# Fitting a nanobody to the helices of a LexA-type domain

A helical surface rich in charged and polar side chains poses a chemical problem: a binder must displace the water around those groups and repay the cost with hydrogen bonds, ion pairs or close nonpolar contact. Here that surface belongs to a LexA repressor DNA-binding domain-containing protein from Streptomyces, possibly just one domain of it, and the binder is a nanobody. All structures and changes in binding below are computed predictions, and none has been measured.

Target sequence: MHRVEHLTDIQERILRCIRQAIVDHGEAPTVREIGDAVGMSSRSSVHYQLVELEAKHAIVREPGRSRGIRLA

Starting nanobody: QVQLQESGGGLVQAGGSLRLSCTTSGFTFSFSDLSWFRQAPGEEREFVGAIYVLAGIIDYADSVKGRFTISRDNAKNTFYLQMNSLKTEDTAVYYCAKRRFNGAGRRASEYAYWGQGTQVTVSS

In silico complex, binder last:
Amino acid sequence: MHRVEHLTDIQERILRCIRQAIVDHGEAPTVREIGDAVGMSSRSSVHYQLVELEAKHAIVREPGRSRGIRLA
Amino acid sequence: QVQLQESGGGLVQAGGSLRLSCTTSGFTFSFSDLSWFRQAPGEEREFVGAIYVLAGIIDYADSVKGRFTISRDNAKNTFYLQMNSLKTEDTAVYYCAKRRFNGAGRRASEYAYWGQGTQVTVSS
């Protein structure tokens, strides 16, 4: 089994945001909502971090869905 | 099932202090952003301050900065507003509020969950 071991501080906060939203509300946050939650105003910066998190197998994303992030 | 309940309001003389509490349930308190608002008679709800947990920021309205302090106790799922150097213009009903998702915001229309409010009256 391969586990994610190397998250940056901002990546950990983004993952916490996603986990909390799923636990509390049963649905993932949008990219905008993630940015708002962690204090990142740039959508492209949030998107970059999500690509990195997916590459690290922490999340899975469904293309074309605003709330398509799931935990791996 | 998000629940917010304020307490600690009352009558206090100008220059005095009060601490408001907001007890909570139905969400992950330790990672959730929470805000204080207030409403004076005949006015709209006004932002007082907030903790933005994942952003690592505590935000205060200019009118209260330096006099009010936000804190929390994760073991008690309780969010606090310490109000010092109270002025008559601080007289209002104070509300604890939460957005559906975390995020910075000072407009009351952005908030989904509200407590019932606690009255603070500052006499001269």

Residues are numbered sequentially along each chain, without an antibody numbering scheme. Each mutant is made from the running best and compared with it, beginning with the starting nanobody.

## The polar patch around target Gln20 and Asp24

In the binder's CDR3 loop, Asn102 hydrogen-bonds to target Gln20 and rests against target Ala37. What follows from changing Asn102 to Ser?

Predicted affinity falls sharply. The mutant has no reliable modelled pose, so its contacts are unknown. Serine is polar but shorter, and it may be unable to fill the space that asparagine occupies.

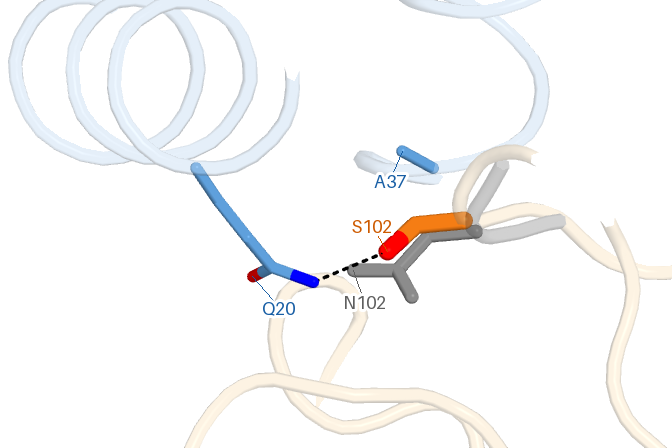
Asn102 to Ser, with the old side chain in gray, the new one in orange and target Gln20 and Ala37 in blue. These views use one predicted model apiece and draw its polar contacts as dashes; the text follows the consensus of the predictions, so the two can differ.

Binder Ser32, in CDR1, also hydrogen-bonds to target Gln20. How does Ser32 to Arg fare?

It ranks far lower, and its position on the target is uncertain. A long, charged side chain probably cannot fit where a small hydroxyl group approaches the helix.

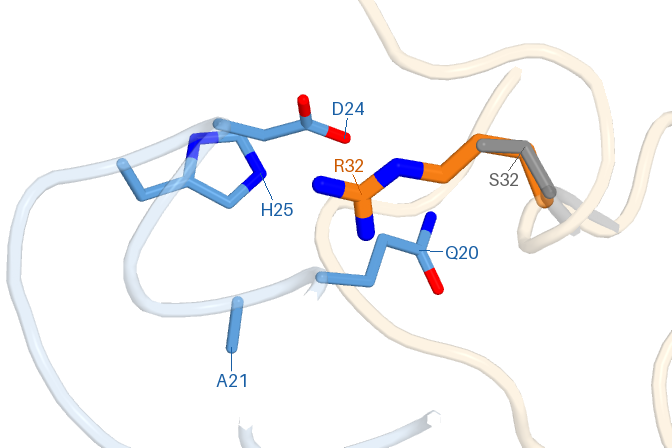
Ser32 to Arg, overlaid on the earlier pose, with target Gln20, Ala21, Asp24 and His25.

Thr28 of CDR1 meets target Asp24 through both backbone and side-chain hydrogen bonding. What is the effect of Thr28 to Trp?

The mutation is predicted to destabilize the complex greatly, and no trustworthy arrangement of the chains emerges. The threonine hydroxyl is gone, and the broad indole may be too bulky to settle into a contact that compensates.

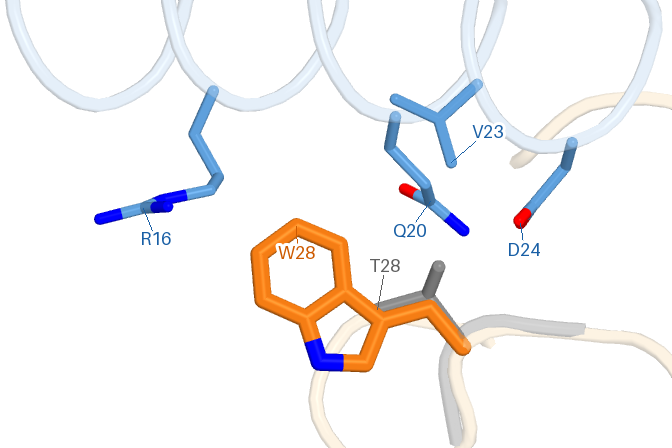
Thr28 to Trp, overlaid on the earlier pose, with target Arg16, Gln20, Val23 and Asp24.

## The surface near target Cys17 and Ala37

Leu54 in CDR2 lies against target Arg16 and Cys17 and makes a backbone hydrogen bond to target Arg13. Where does Leu54 to Met rank?

It ranks lower than the running best, with a pose too uncertain to read. Both side chains are hydrophobic and similar in size, so the result suggests that leucine's branched shape matters.

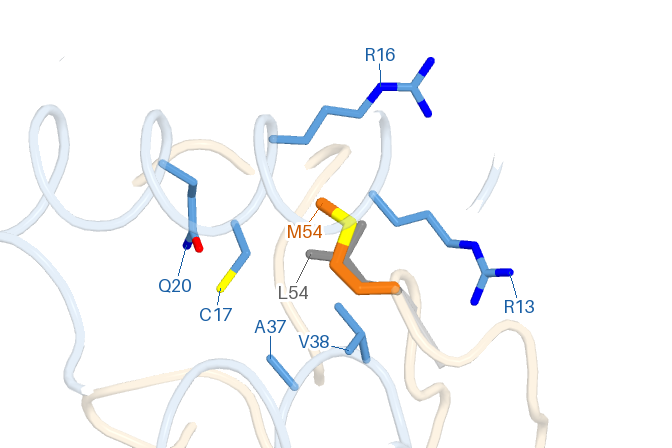
Leu54 to Met among target Arg13, Arg16, Cys17, Ala37 and Val38.

Binder Asn102 still touches target Gln20 and Ala37. What does Asn102 to Pro do?

The predicted effect is strongly negative, and no dependable contacts can be assigned. Proline removes the side-chain amide and restricts the backbone, and either change could disturb the fit of CDR3.

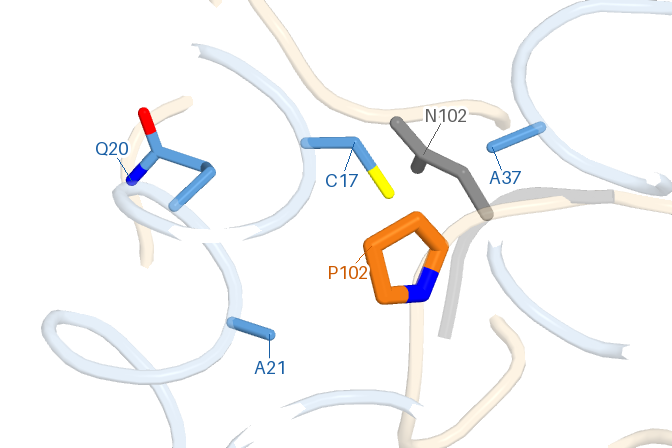
Asn102 to Pro beside target Cys17, Gln20, Ala21 and Ala37.

With the same contacts to target Gln20 and Ala37 at stake, how does Asn102 to Gly compare?

This mutant also ranks far lower and cannot be placed with confidence. Glycine frees the backbone where proline stiffens it, so the simplest reading of all three substitutions is that the asparagine side chain itself is missed. The starting nanobody remains the running best.

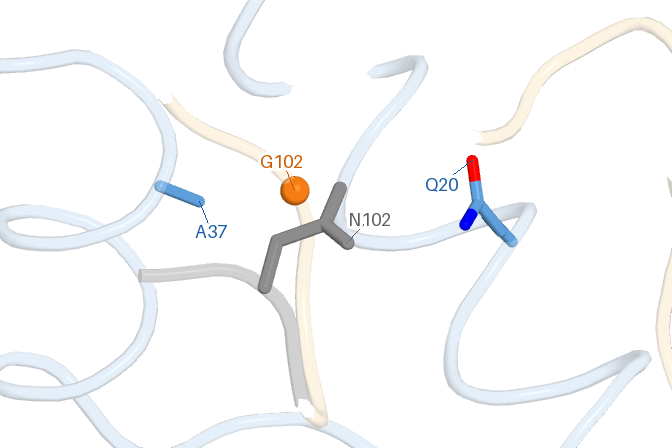
Asn102 to Gly beside target Gln20 and Ala37.

## Along the target helix from Asp9 to Asp24

Gly56 in CDR2 has no lasting contact with the target. What comes of Gly56 to Glu?

Predicted affinity rises, and Glu56 joins the running best. It lies along target Arg13 and forms a salt bridge with it, although it also comes near the like charge of target Asp9. Elsewhere, binder Phe31 gains contact with target Gln20, while binder Phe101 loses target Pro29 and Arg67. The likely benefit is that a side chain now reaches Arg13 from a previously idle position.

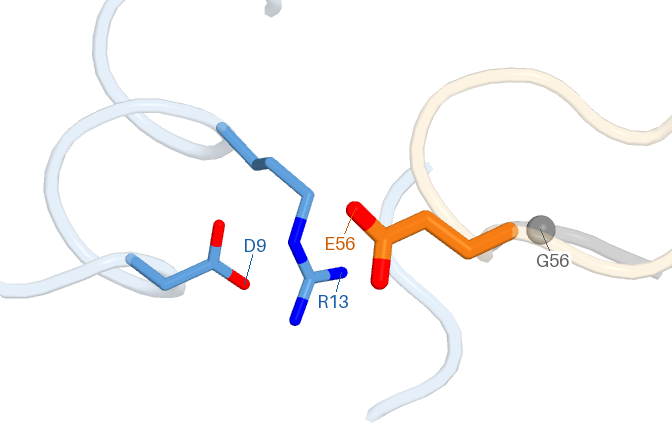
Gly56 to Glu with target Asp9 and Arg13.

In this running best, binder Thr28 touches target Gln20 as well as hydrogen-bonding to Asp24. How does the complex respond to Thr28 to Ala?

The mutation is predicted to destabilize it severely. Ala28 keeps only the backbone hydrogen bond to Asp24, and binder Ser32 and Asn102 both lose their hydrogen bonds to Gln20. A methyl group apparently offers too little to replace what threonine supplies.

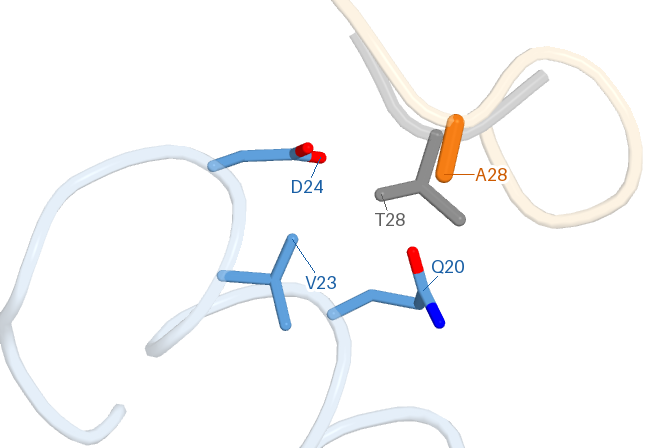
Thr28 to Ala with target Gln20, Val23 and Asp24.

The ring of Phe31, in CDR1, leans on target Arg16 and Gln20. What happens with Phe31 to Leu?

The mutant ranks higher, so Leu31 is carried forward with Glu56. Leucine touches the same target residues, and binder Leu54 gains packing against target Arg13. Binder Ser32 and Asn102 lose their hydrogen bonds to Gln20, so a design can rise in rank without them. A smaller hydrophobic side chain may let the loops sit more comfortably on the helix, though the contacts alone do not settle the reason.

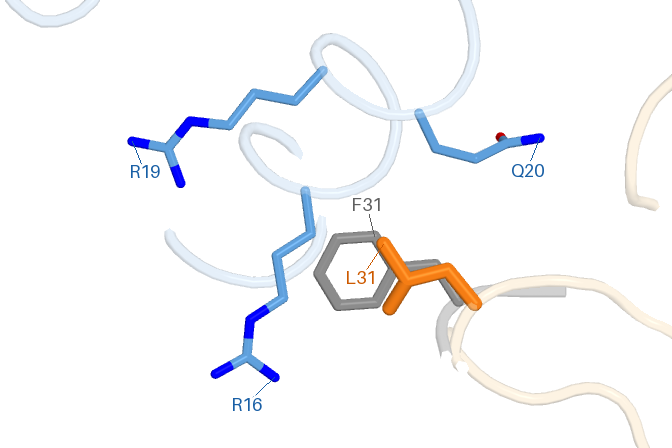
Phe31 to Leu with target Arg16, Arg19 and Gln20.

Binder Leu54 now nestles against target Arg13, Arg16 and Cys17, keeping its backbone hydrogen bond to Arg13. What does Leu54 to Trp bring?

Predicted affinity falls steeply, and the binding geometry is unresolved. Indole is probably too large for this spot. Together with the methionine result, this points to a site that selects for shape as well as hydrophobicity.

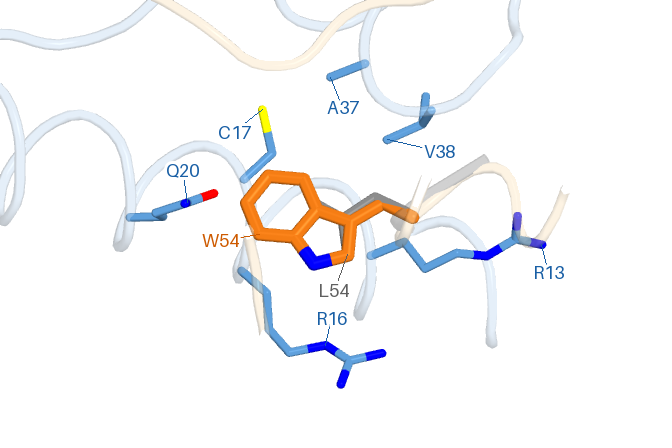
Leu54 to Trp among target Arg13, Arg16, Cys17, Ala37 and Val38.

With Leu31 and Glu56 in place, binder Asn102 touches only target Ala37. How does Asn102 to Pro fare in this setting?

It again ranks far lower, without a credible pose. Since the running best already lacks the hydrogen bond to Gln20, losing that bond cannot explain the result. Asparagine more likely matters for its fit against Ala37 or for the shape of CDR3.

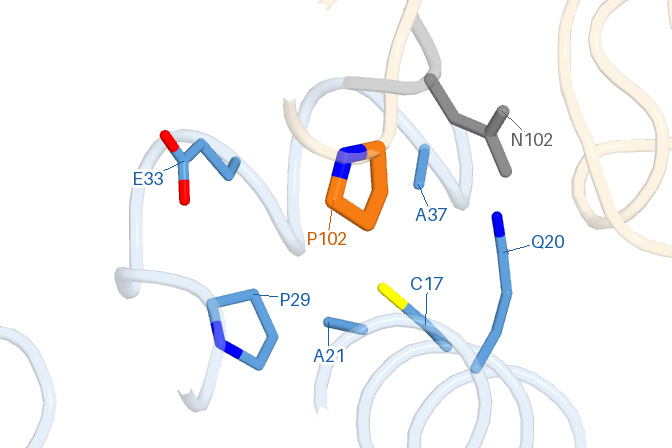
Asn102 to Pro near target Gln20, Pro29, Glu33 and Ala37.

Binder Glu56 lies against target Arg13 and pairs with its charge, close to target Asp9. What is the consequence of Glu56 to Met?

Predicted affinity is essentially unchanged, and the running best keeps Glu56. Methionine preserves the packing against Arg13 but has neither the salt bridge nor the repulsion from Asp9. Those electrostatic effects may roughly cancel, which would leave contact with the arginine as the main advantage over glycine.

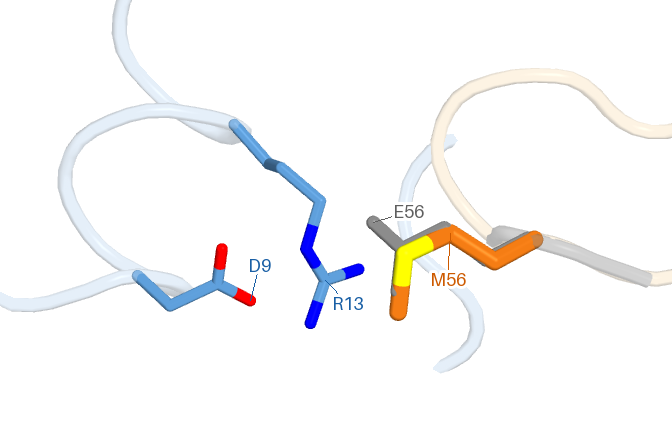
Glu56 to Met with target Asp9 and Arg13.

At this stage, binder Thr28 engages the target only through its hydrogen bonds to Asp24. Where does Thr28 to Tyr lead?

The predicted effect is positive, and Tyr28 enters the running best alongside Leu31 and Glu56. It retains the backbone hydrogen bond to Asp24 and spreads over target Arg19, Gln20 and Val23, while binder Leu54 gives up its packing on Arg13. The added surface plausibly more than repays the lost threonine hydrogen bond. Alanine offers no such surface, and tryptophan, tested in the starting background, may have the wrong shape to use it.

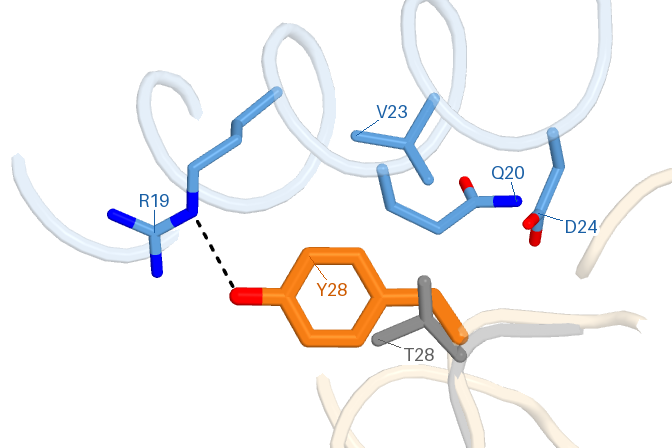
Thr28 to Tyr with target Arg19, Gln20, Val23 and Asp24.

## The helix end at target Val23 and His25

Phe101 in CDR3 sits against target His25 and Glu33 in the running best. What results from Phe101 to Glu?

The mutation is predicted to destabilize the complex strongly, leaving no well-defined pose. It removes a nonpolar ring and would put a negative charge near Glu33, and both changes are plausible costs.

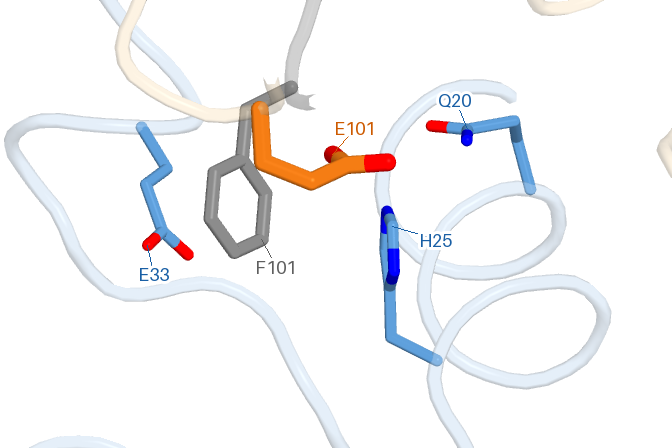
Phe101 to Glu, overlaid on the earlier pose, with target Gln20, His25 and Glu33.

Binder Tyr28 covers target Arg19, Gln20 and Val23 and has a backbone hydrogen bond to Asp24. How does Tyr28 to Arg rank?

It ranks far lower, and its contacts cannot be established. Arginine could in principle pair with Asp24, but it would also approach the positive Arg19, and its flexible chain probably covers this patch less well than the tyrosine ring.

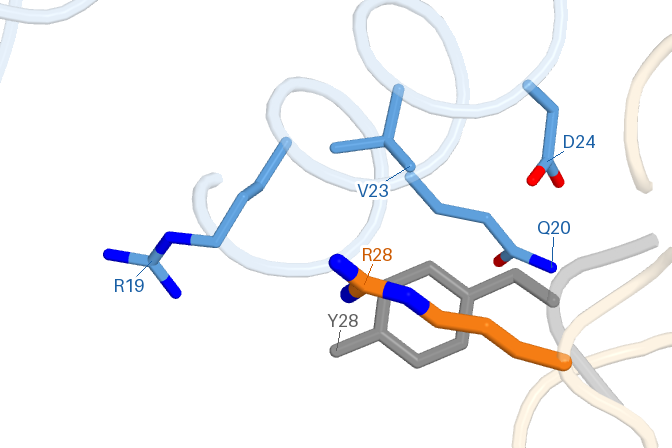
Tyr28 to Arg with target Arg19, Gln20, Val23 and Asp24.

Binder Phe101 still presses against target His25 and Glu33. What is the effect of Phe101 to Tyr, which adds a hydroxyl to the ring?

Predicted affinity falls a long way, and there is no reliable structure to show why. The hydroxyl may crowd its neighbours or be buried without a partner. Like the glutamate result, this suggests a position that tolerates added polarity poorly.

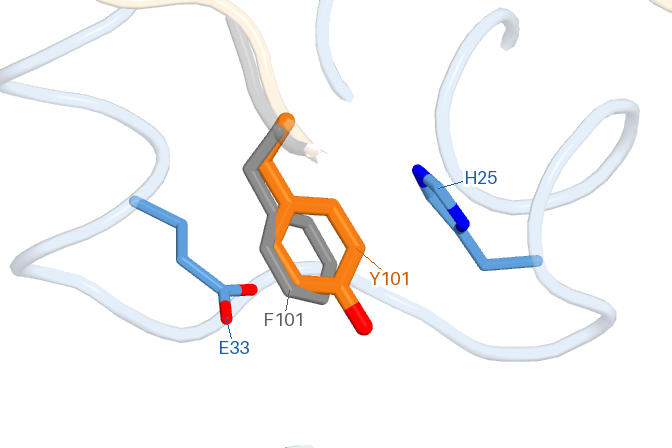
Phe101 to Tyr, overlaid on the earlier pose, with target His25 and Glu33.

## The interface as a whole

The best design of the series combines Thr28 to Tyr, Phe31 to Leu and Gly56 to Glu. It ranks far higher than the starting nanobody, and its interface is predicted with confidence.

Its sequence: QVQLQESGGGLVQAGGSLRLSCTTSGFYFSLSDLSWFRQAPGEEREFVGAIYVLAEIIDYADSVKGRFTISRDNAKNTFYLQMNSLKTEDTAVYYCAKRRFNGAGRRASEYAYWGQGTQVTVSS

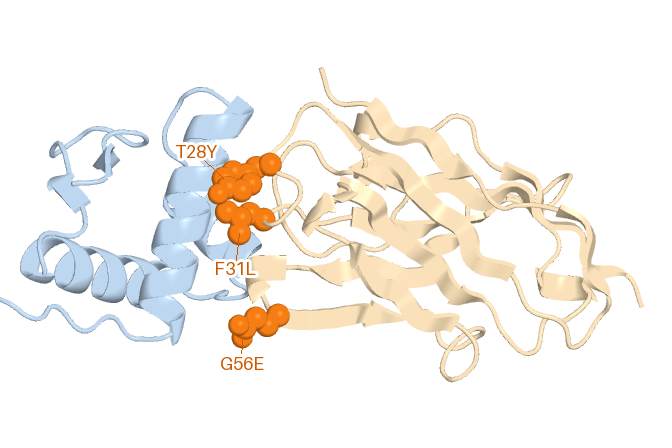
The whole final complex, with the target in pale blue, the binder in pale orange and the changed side chains Tyr28, Leu31 and Glu56 as orange spheres.

The predictions favor a binder that lays well-fitted side chains along the target helix from Arg13 to Val23. In CDR1, that means tyrosine at position 28 over target Arg19, Gln20 and Val23, and leucine at 31 against Arg16 and Gln20. In CDR2, they favor leucine at 54 against target Arg16, Cys17 and Val38. Position 56 benefits from a side chain that reaches target Arg13, with glutamate and methionine serving about equally.

In CDR3, the predictions favor keeping Phe101 against target His25 and Glu33, and Asn102 against Ala37. Backbone hydrogen bonds frame these contacts, linking binder Tyr28, Leu54, Ala55 and Arg100 to target Asp24, Arg13, Ala37 and His25, respectively.

They disfavor alanine, tryptophan or arginine at binder position 28, arginine in place of the small Ser32, methionine or tryptophan at 54, glutamate or tyrosine at 101, and serine, glycine or proline at 102. Despite its many charges, this surface appears to reward side chains of the right size and shape more than added charge.